Refining a minibinder against a Cuniculiplasma PadR protein

The surface covered by the binder was a mostly helical patch of methionine, aromatic and branched hydrophobic side chains, with charged residues around its rim. It belonged to a PadR N-terminal domain-containing transcription regulator from Cuniculiplasma. All structures and outcomes here were predictions, and none was checked by experiment.

Target sequence: MKGGMLNYWIMRNISEGPLKGADIIKEMSRKSNGRWRPSPGSVYPALSHMEEKGFVKRDNDGRYSITEEGRNEMKKYDDMVKNLIGTENVNDILEETTANLTYIIETFDYSRFDPSKINDMKTKIMVVLEKIKESED

Starting binder, 84 residues: METIDELFDKALNLFIEKFDEDLTKEDLKEAIKLFEKIVEKLKKPRAKRISKRILNYLKEKLEKGEYPIAGALGIATIEVFKNE

Predicted structure:
Amino acid sequence: MKGGMLNYWIMRNISEGPLKGADIIKEMSRKSNGRWRPSPGSVYPALSHMEEKGFVKRDNDGRYSITEEGRNEMKKYDDMVKNLIGTENVNDILEETTANLTYIIETFDYSRFDPSKINDMKTKIMVVLEKIKESED
Amino acid sequence: METIDELFDKALNLFIEKFDEDLTKEDLKEAIKLFEKIVEKLKKPRAKRISKRILNYLKEKLEKGEYPIAGALGIATIEVFKNE
Repeated sequence: MKGGMLNYWIMRNISEGPLKGADIIKEMSRKSNGRWRPSPGSVYPALSHMEEKGFVKRDNDGRYSITEEGRNEMKKYDDMVKNLIGTENVNDILEETTANLTYIIETFDYSRFDPSKINDMKTKIMVVLEKIKESED
Repeated sequence: METIDELFDKALNLFIEKFDEDLTKEDLKEAIKLFEKIVEKLKKPRAKRISKRILNYLKEKLEKGEYPIAGALGIATIEVFKNE
């Protein structure tokens, strides 16, 4: 179906809670920092089509919400987008933190580093070690 | 020479114009050049991490001769911008 990415992005915007059509357009524009503002002429037919297909439903105060079928249709695009962005899980953060620490270890020169920043890092490392020890218990 | 905002504008324009279409080989090459510069200029760890992931994805797709839907990259680029 042509417009599959538009349908996906609309559904992504309402997946956290129902929105009126105008608020969907505003939210899509806000998320793109105004660089993309889809027209009512494209959004409302897409909503009507998705409603006919059972991907969204309109409640009695005019808000559109995603259905279970809509969440399933989203998955073929959602997996693609999430693969690009990645999940912001703790392992990604640990890997990046470890890489930065390795760099500091390999290049350490006390005369080049700001003492207050070294002290701040030391304090934070000590707190992390405490939390790790608590979890091992 | 180019600012990070100008680079983001170029990347978003590339992906939004063809939103529901597959990228061409030339689009992939241009996106790679843009994202190499974006990765170099970004400072915040989360934005830099996502931009590196996008860059590696584009390189793999070009190598494999696969052409992803432009809109997916557009949405991912917006996520980089939100974390910058």

At the outset, the binder's helix 4 lay across target Y8, W9, M80, V81 and L84. Helix 3 covered target L84 and I85 and extended arginines toward target E88, D92 and E96, while helix 1 and the following loop met target M5, R35 and W36. Each round made replacements in the template, the best design up to that point, and was judged against it.

Round 1 combined I69H, in the loop before helix 4, with I78M, within that helix. I69 had rested on target M5, and I78 on target W9 and S32. Predicted affinity increased, and both replacements entered the template. H69 now lay against target Y77 and M80, M78 reached target W9 and W36, and binder F81 gained a backbone hydrogen bond to target R35. A flexible methionine may have suited the tryptophans, though either replacement could have supplied the gain.

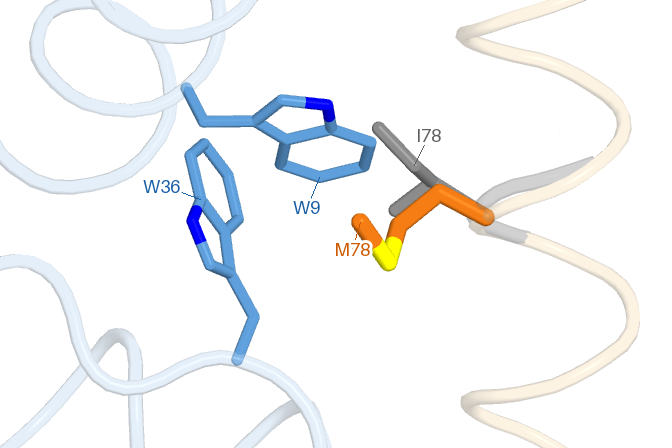
I78M near target W9 and W36, with the old binder laid onto the new pose, the old side chain in gray, the new in orange and target residues in blue. Dashes in these pictures mark polar contacts in a single prediction; the text goes by what most predictions agree on, which may be fewer bonds.

Round 2 tried D5E in helix 1 and K61A in helix 3. D5 had formed a salt bridge with target R35, while K61 had no lasting contact. The pair decreased predicted affinity and was dropped. E5 only grazed target R35, which paired with binder D9 instead. The longer acid may have fitted poorly, or losing the lysine may have affected the binder itself.

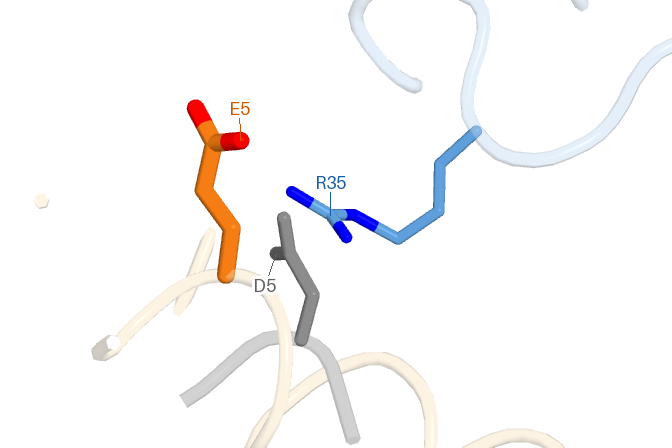
D5E beside target R35.

In round 3, L12D replaced a helix 1 leucine that brushed target M5, and R53H a helix 3 arginine hydrogen-bonded to the backbone of target I85. Predicted affinity held about level, so the template stayed. D12 made no stable contact, but H53 bonded to the backbone of target L84 and G86, perhaps standing in for the arginine.

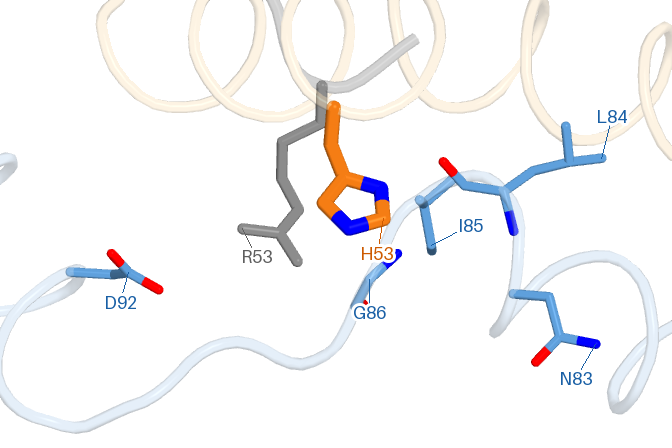
R53H with target N83, L84, I85, G86 and D92.

Round 4 made K18R and F19M in the loop after helix 1. K18 had stayed clear of the target, whereas F19 had nestled against target G4, M5 and Y77. Predicted affinity decreased sharply, and neither was kept. R18 found no partner and M19 merely skimmed target M5, making loss of the ring's packing the likelier cause.

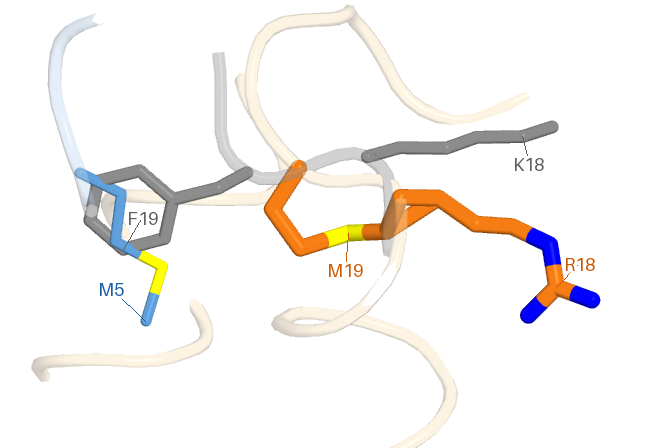
F19M and K18R with target M5, the old binder laid onto the new pose.

Round 5 tested K82F alone. This helix 4 lysine had lain on target W9, near the like charge of target R12. An increase in predicted affinity made this the template. F82 packed against target W9, S32 and W36, probably both relieving repulsion and covering more of the aromatic surface.

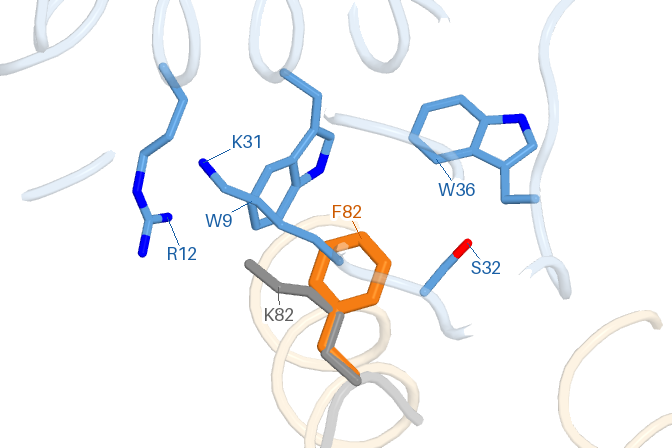
K82F among target W9, R12, K31, S32 and W36.

Round 6 paired H69Y with I75L. H69 had touched target Y77 and M80, and I75, on helix 4, had sat against target Y8, Y77 and V81. A large decrease in predicted affinity left the template as it was. Y69 lost target Y77, while L75 kept the isoleucine's partners and added target M5. Binder D20 also lost its hydrogen bond to target Y77, so the fit around that tyrosine may have suffered from either change in shape.

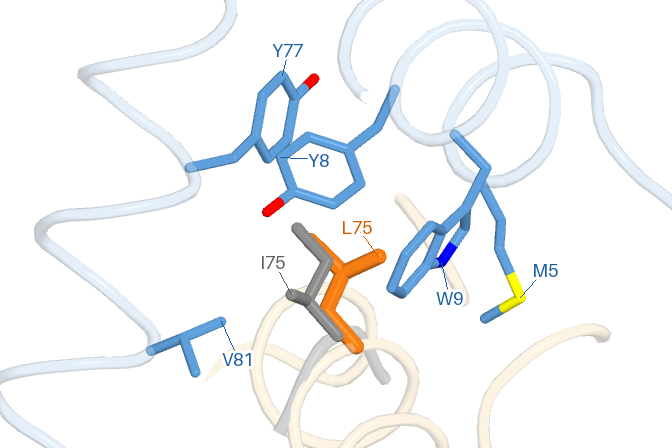
I75L among target M5, Y8, W9, Y77 and V81.

Round 7 brought L12I and F82Y. L12 had no persistent contact in this template, and F82 had covered target W9, S32 and W36. Predicted affinity scarcely moved, and the pair was not adopted. I12 remained off the interface, while Y82 met target W9, K31 and S32, suggesting that either aromatic ring could serve there.

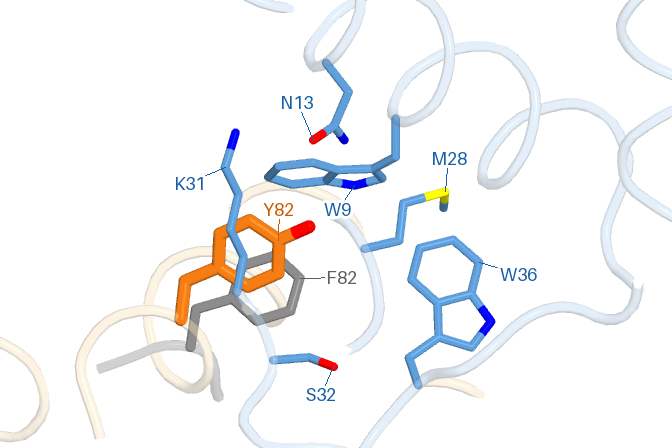
F82Y with target W9, K31, S32, W36 and their neighbours.

Round 8 introduced I16M in helix 1 and E84V at the binder's C terminus. I16 had leaned on target K2 and M5, and E84 had just reached target R35. Predicted affinity decreased, so both were discarded. M16 retained only target M5, and V84 still made glancing contact with target R35. Reduced packing or the removal of an acid near that arginine could have been responsible.

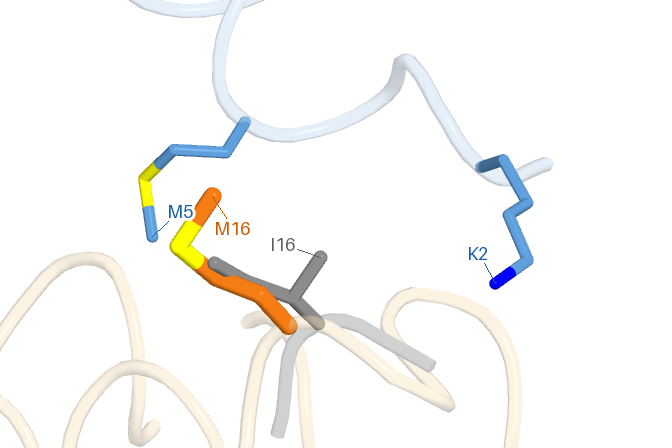
I16M beside target K2 and M5.

In round 9, E79D shortened a helix 4 acid that had formed a salt bridge with target R12. Predicted affinity was essentially unchanged, and the template kept E79. D79 had no steady partner, while binder E84 gained a salt bridge to target R35. The original bridge was apparently either dispensable or compensated for.

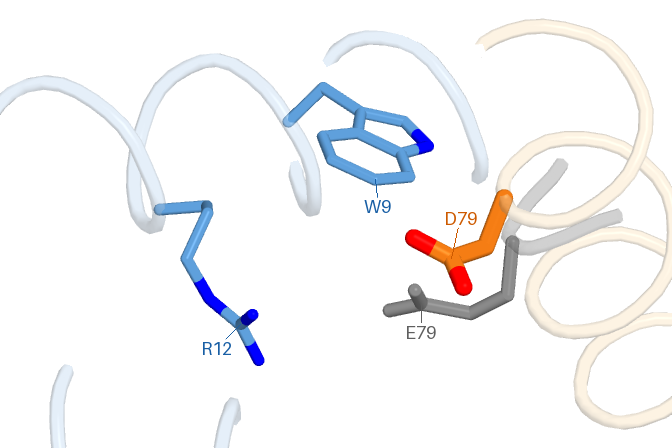
E79D near target W9 and R12.

Round 10 made L73F, at a helix 4 position that had rested on target L84. This decreased predicted affinity and was set aside. F73 still touched target L84, but binder I54 no longer did, as though the larger ring had crowded out its neighbour.

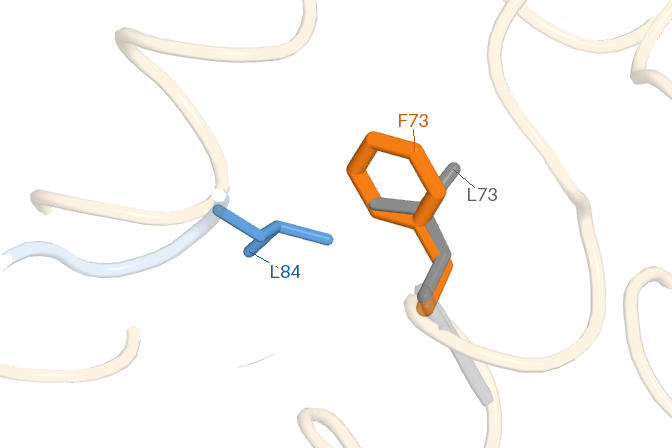
L73F against target L84.

Round 11 combined E17F and E79F. E17, in helix 1, had grazed target K2, and E79 had paired with target R12. Predicted affinity decreased, and the template stood. F17 only brushed target M1. F79 spread over target W9, R12 and V81, but binder I54 and A76 both lost target L84, so the added bulk may have cost packing elsewhere.

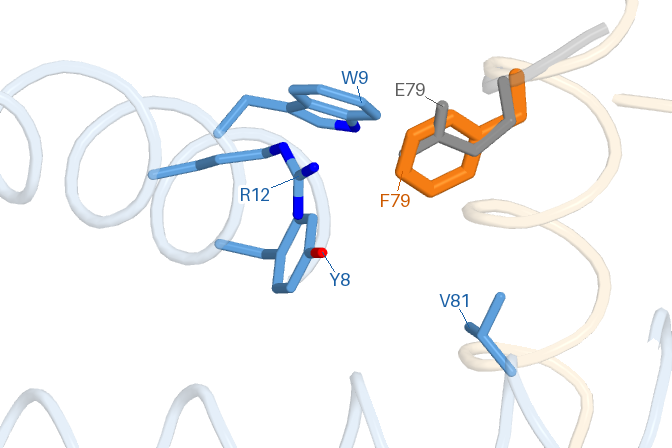
E79F among target Y8, W9, R12 and V81.

Round 12 tried F19L and I75M. F19 had contacted target G4, M5 and Y77, and I75 target Y8, Y77 and V81. There was a steep decrease in predicted affinity, and both were rejected. L19 made no lasting contact, and M75 shifted to target M5, Y8 and W9. Both positions, along with binder H69, had let go of target Y77, which plausibly explained the loss.

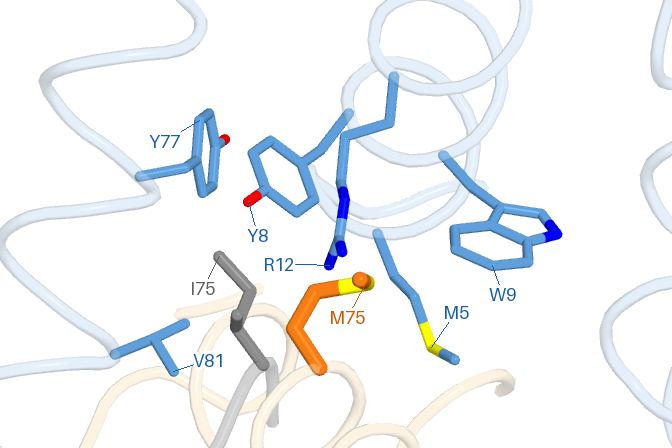
I75M with target M5, Y8, W9, R12, Y77 and V81.

Round 13 made L73V and E79L, where L73 had lain against target L84 and E79 had bridged to target R12. Predicted affinity increased, and the pair joined the template. V73 kept its contact with target L84, and L79 settled on target W9. Moderately sized hydrophobic side chains may have fitted without the disruption seen with phenylalanine, though their separate contributions were unresolved.

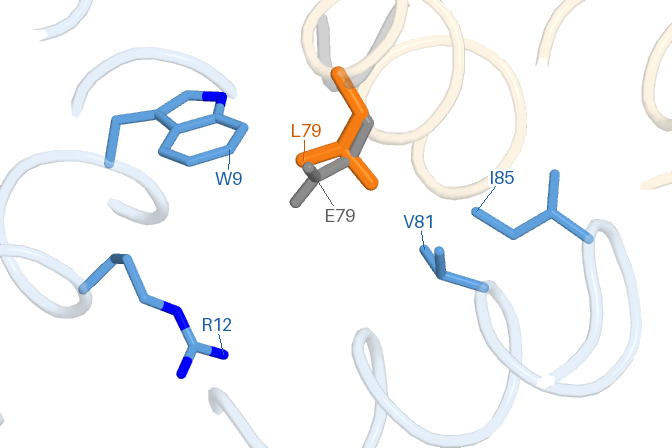
E79L among target W9, R12, V81 and I85.

Round 14 reversed a charge on helix 2 with K25E, at a position without stable target contact. Predicted affinity stayed about the same, and K25 was retained. E25 touched nothing on the target either, and was presumably too distant to matter.

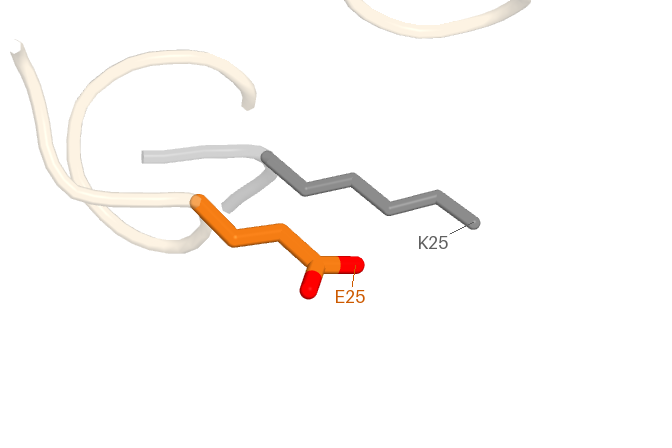
K25E, with no target residue near enough to draw.

Round 15 coupled F19Q with G74Y in helix 4. F19 had sat against target G4, M5 and Y77, and G74 had lightly touched target M5. Together they decreased predicted affinity and were not carried forward. Q19 held only target M5, while Y74 lay on target G4 and M5 and hydrogen-bonded to that glycine's backbone. The new ring seemingly could not fully substitute for the old one.

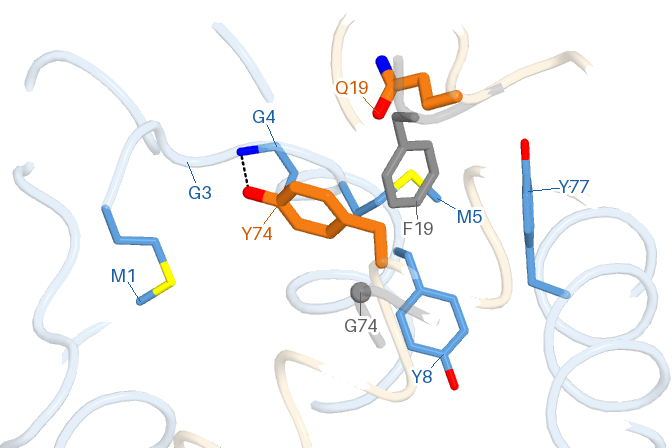
F19Q and G74Y with target M1, G3, G4, M5, Y8 and Y77.

In round 16, E17D shortened a side chain that had no regular target partner in this template. No appreciable change in predicted affinity followed, and E17 stayed. D17 was likewise unengaged, consistent with a peripheral position, although binder I16 lost touch with target M5.

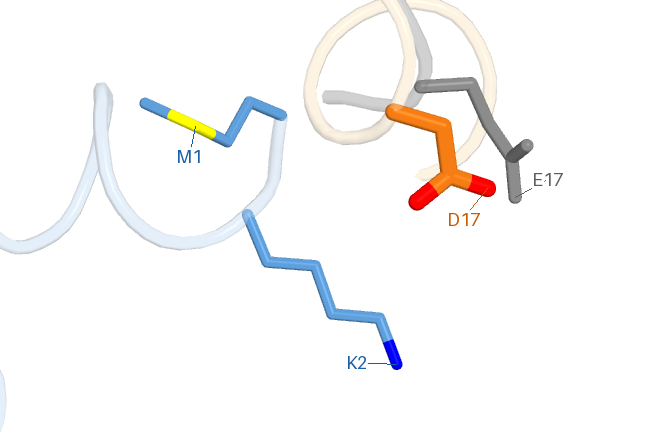
E17D near target M1 and K2.

Round 17 put E17Y at that same unengaged position, alongside F19M, which removed the ring from target G4, M5 and Y77. Predicted affinity decreased, leaving the template in place. Y17 found no steady contact and M19 turned to target K2, again pointing to the phenylalanine's lost packing.

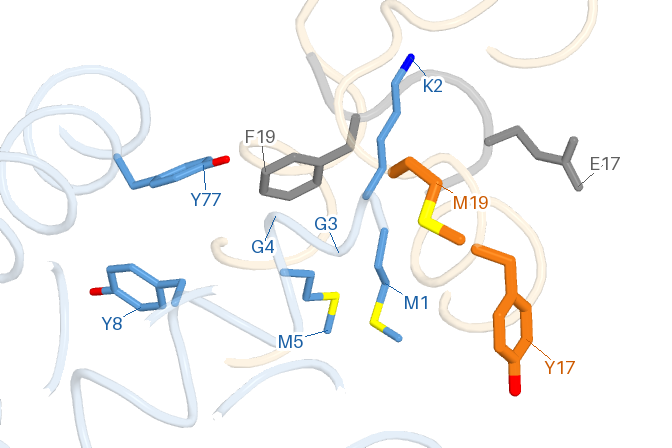
F19M and E17Y with target K2, G4, M5, Y77 and nearby residues.

Round 18 combined K18R with F82K. K18 had been off the interface, and F82 had rested on target W9 and S32. The result was a decrease in predicted affinity, and neither was kept. R18 stayed free, while K82 lay along target W9 and K31. Returning a positive charge to this aromatic site with basic neighbours probably undid the benefit of round 5.

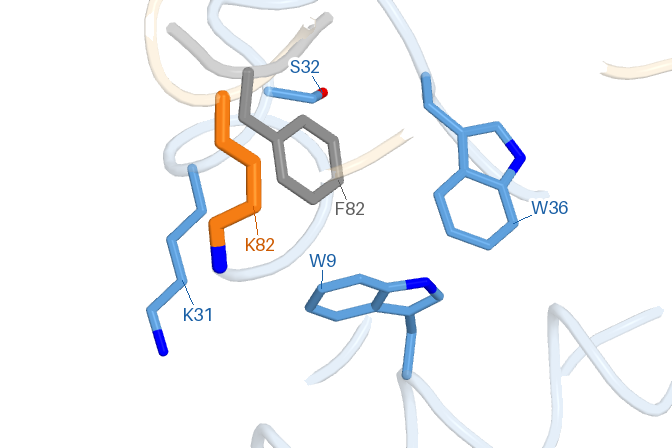
F82K among target W9, K31, S32 and W36.

The best design overall was the template from round 13, carrying I69H, L73V, I78M, E79L and K82F. Its predicted affinity had increased greatly over the start, and its interface was modelled with confidence.

Final binder: METIDELFDKALNLFIEKFDEDLTKEDLKEAIKLFEKIVEKLKKPRAKRISKRILNYLKEKLEKGEYPHAGAVGIATMLVFFNE

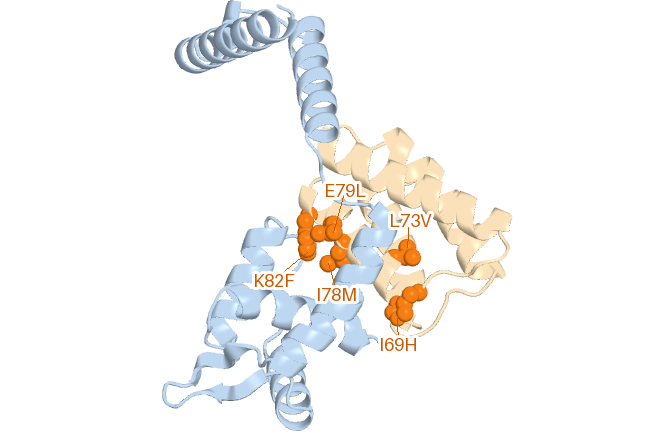
The final complex, with the target in pale blue, the binder in pale orange and side chains that differ from the start as orange spheres.

The predictions favored a binder with a closely fitted hydrophobic face on helix 4: I75 against target Y8, Y77 and V81, M78 against target M5, W9 and W36, and medium-sized side chains at 73 and 79 for target L84 and W9. The clearest gain came from an aromatic ring at binder position 82, over target W9. Binder F19, D20 and H69 surrounded target Y77, supplying rings and a hydrogen bond. On helix 3, I50, I54 and Y57 covered target L84 and I85, and R46, R49 and R53 met the acidic rim, though of these only R53 was varied.

The predictions disfavored lysine at binder position 82 and phenylalanine at 73. Every design that replaced F19 or I75 also lost predicted affinity, even with hydrophobic substitutes, although each carried a second replacement. Side-chain shape thus seemed to matter as much as hydrophobicity, and the models generally favored preserving the packing around target Y77 and L84 over adding bulk nearby.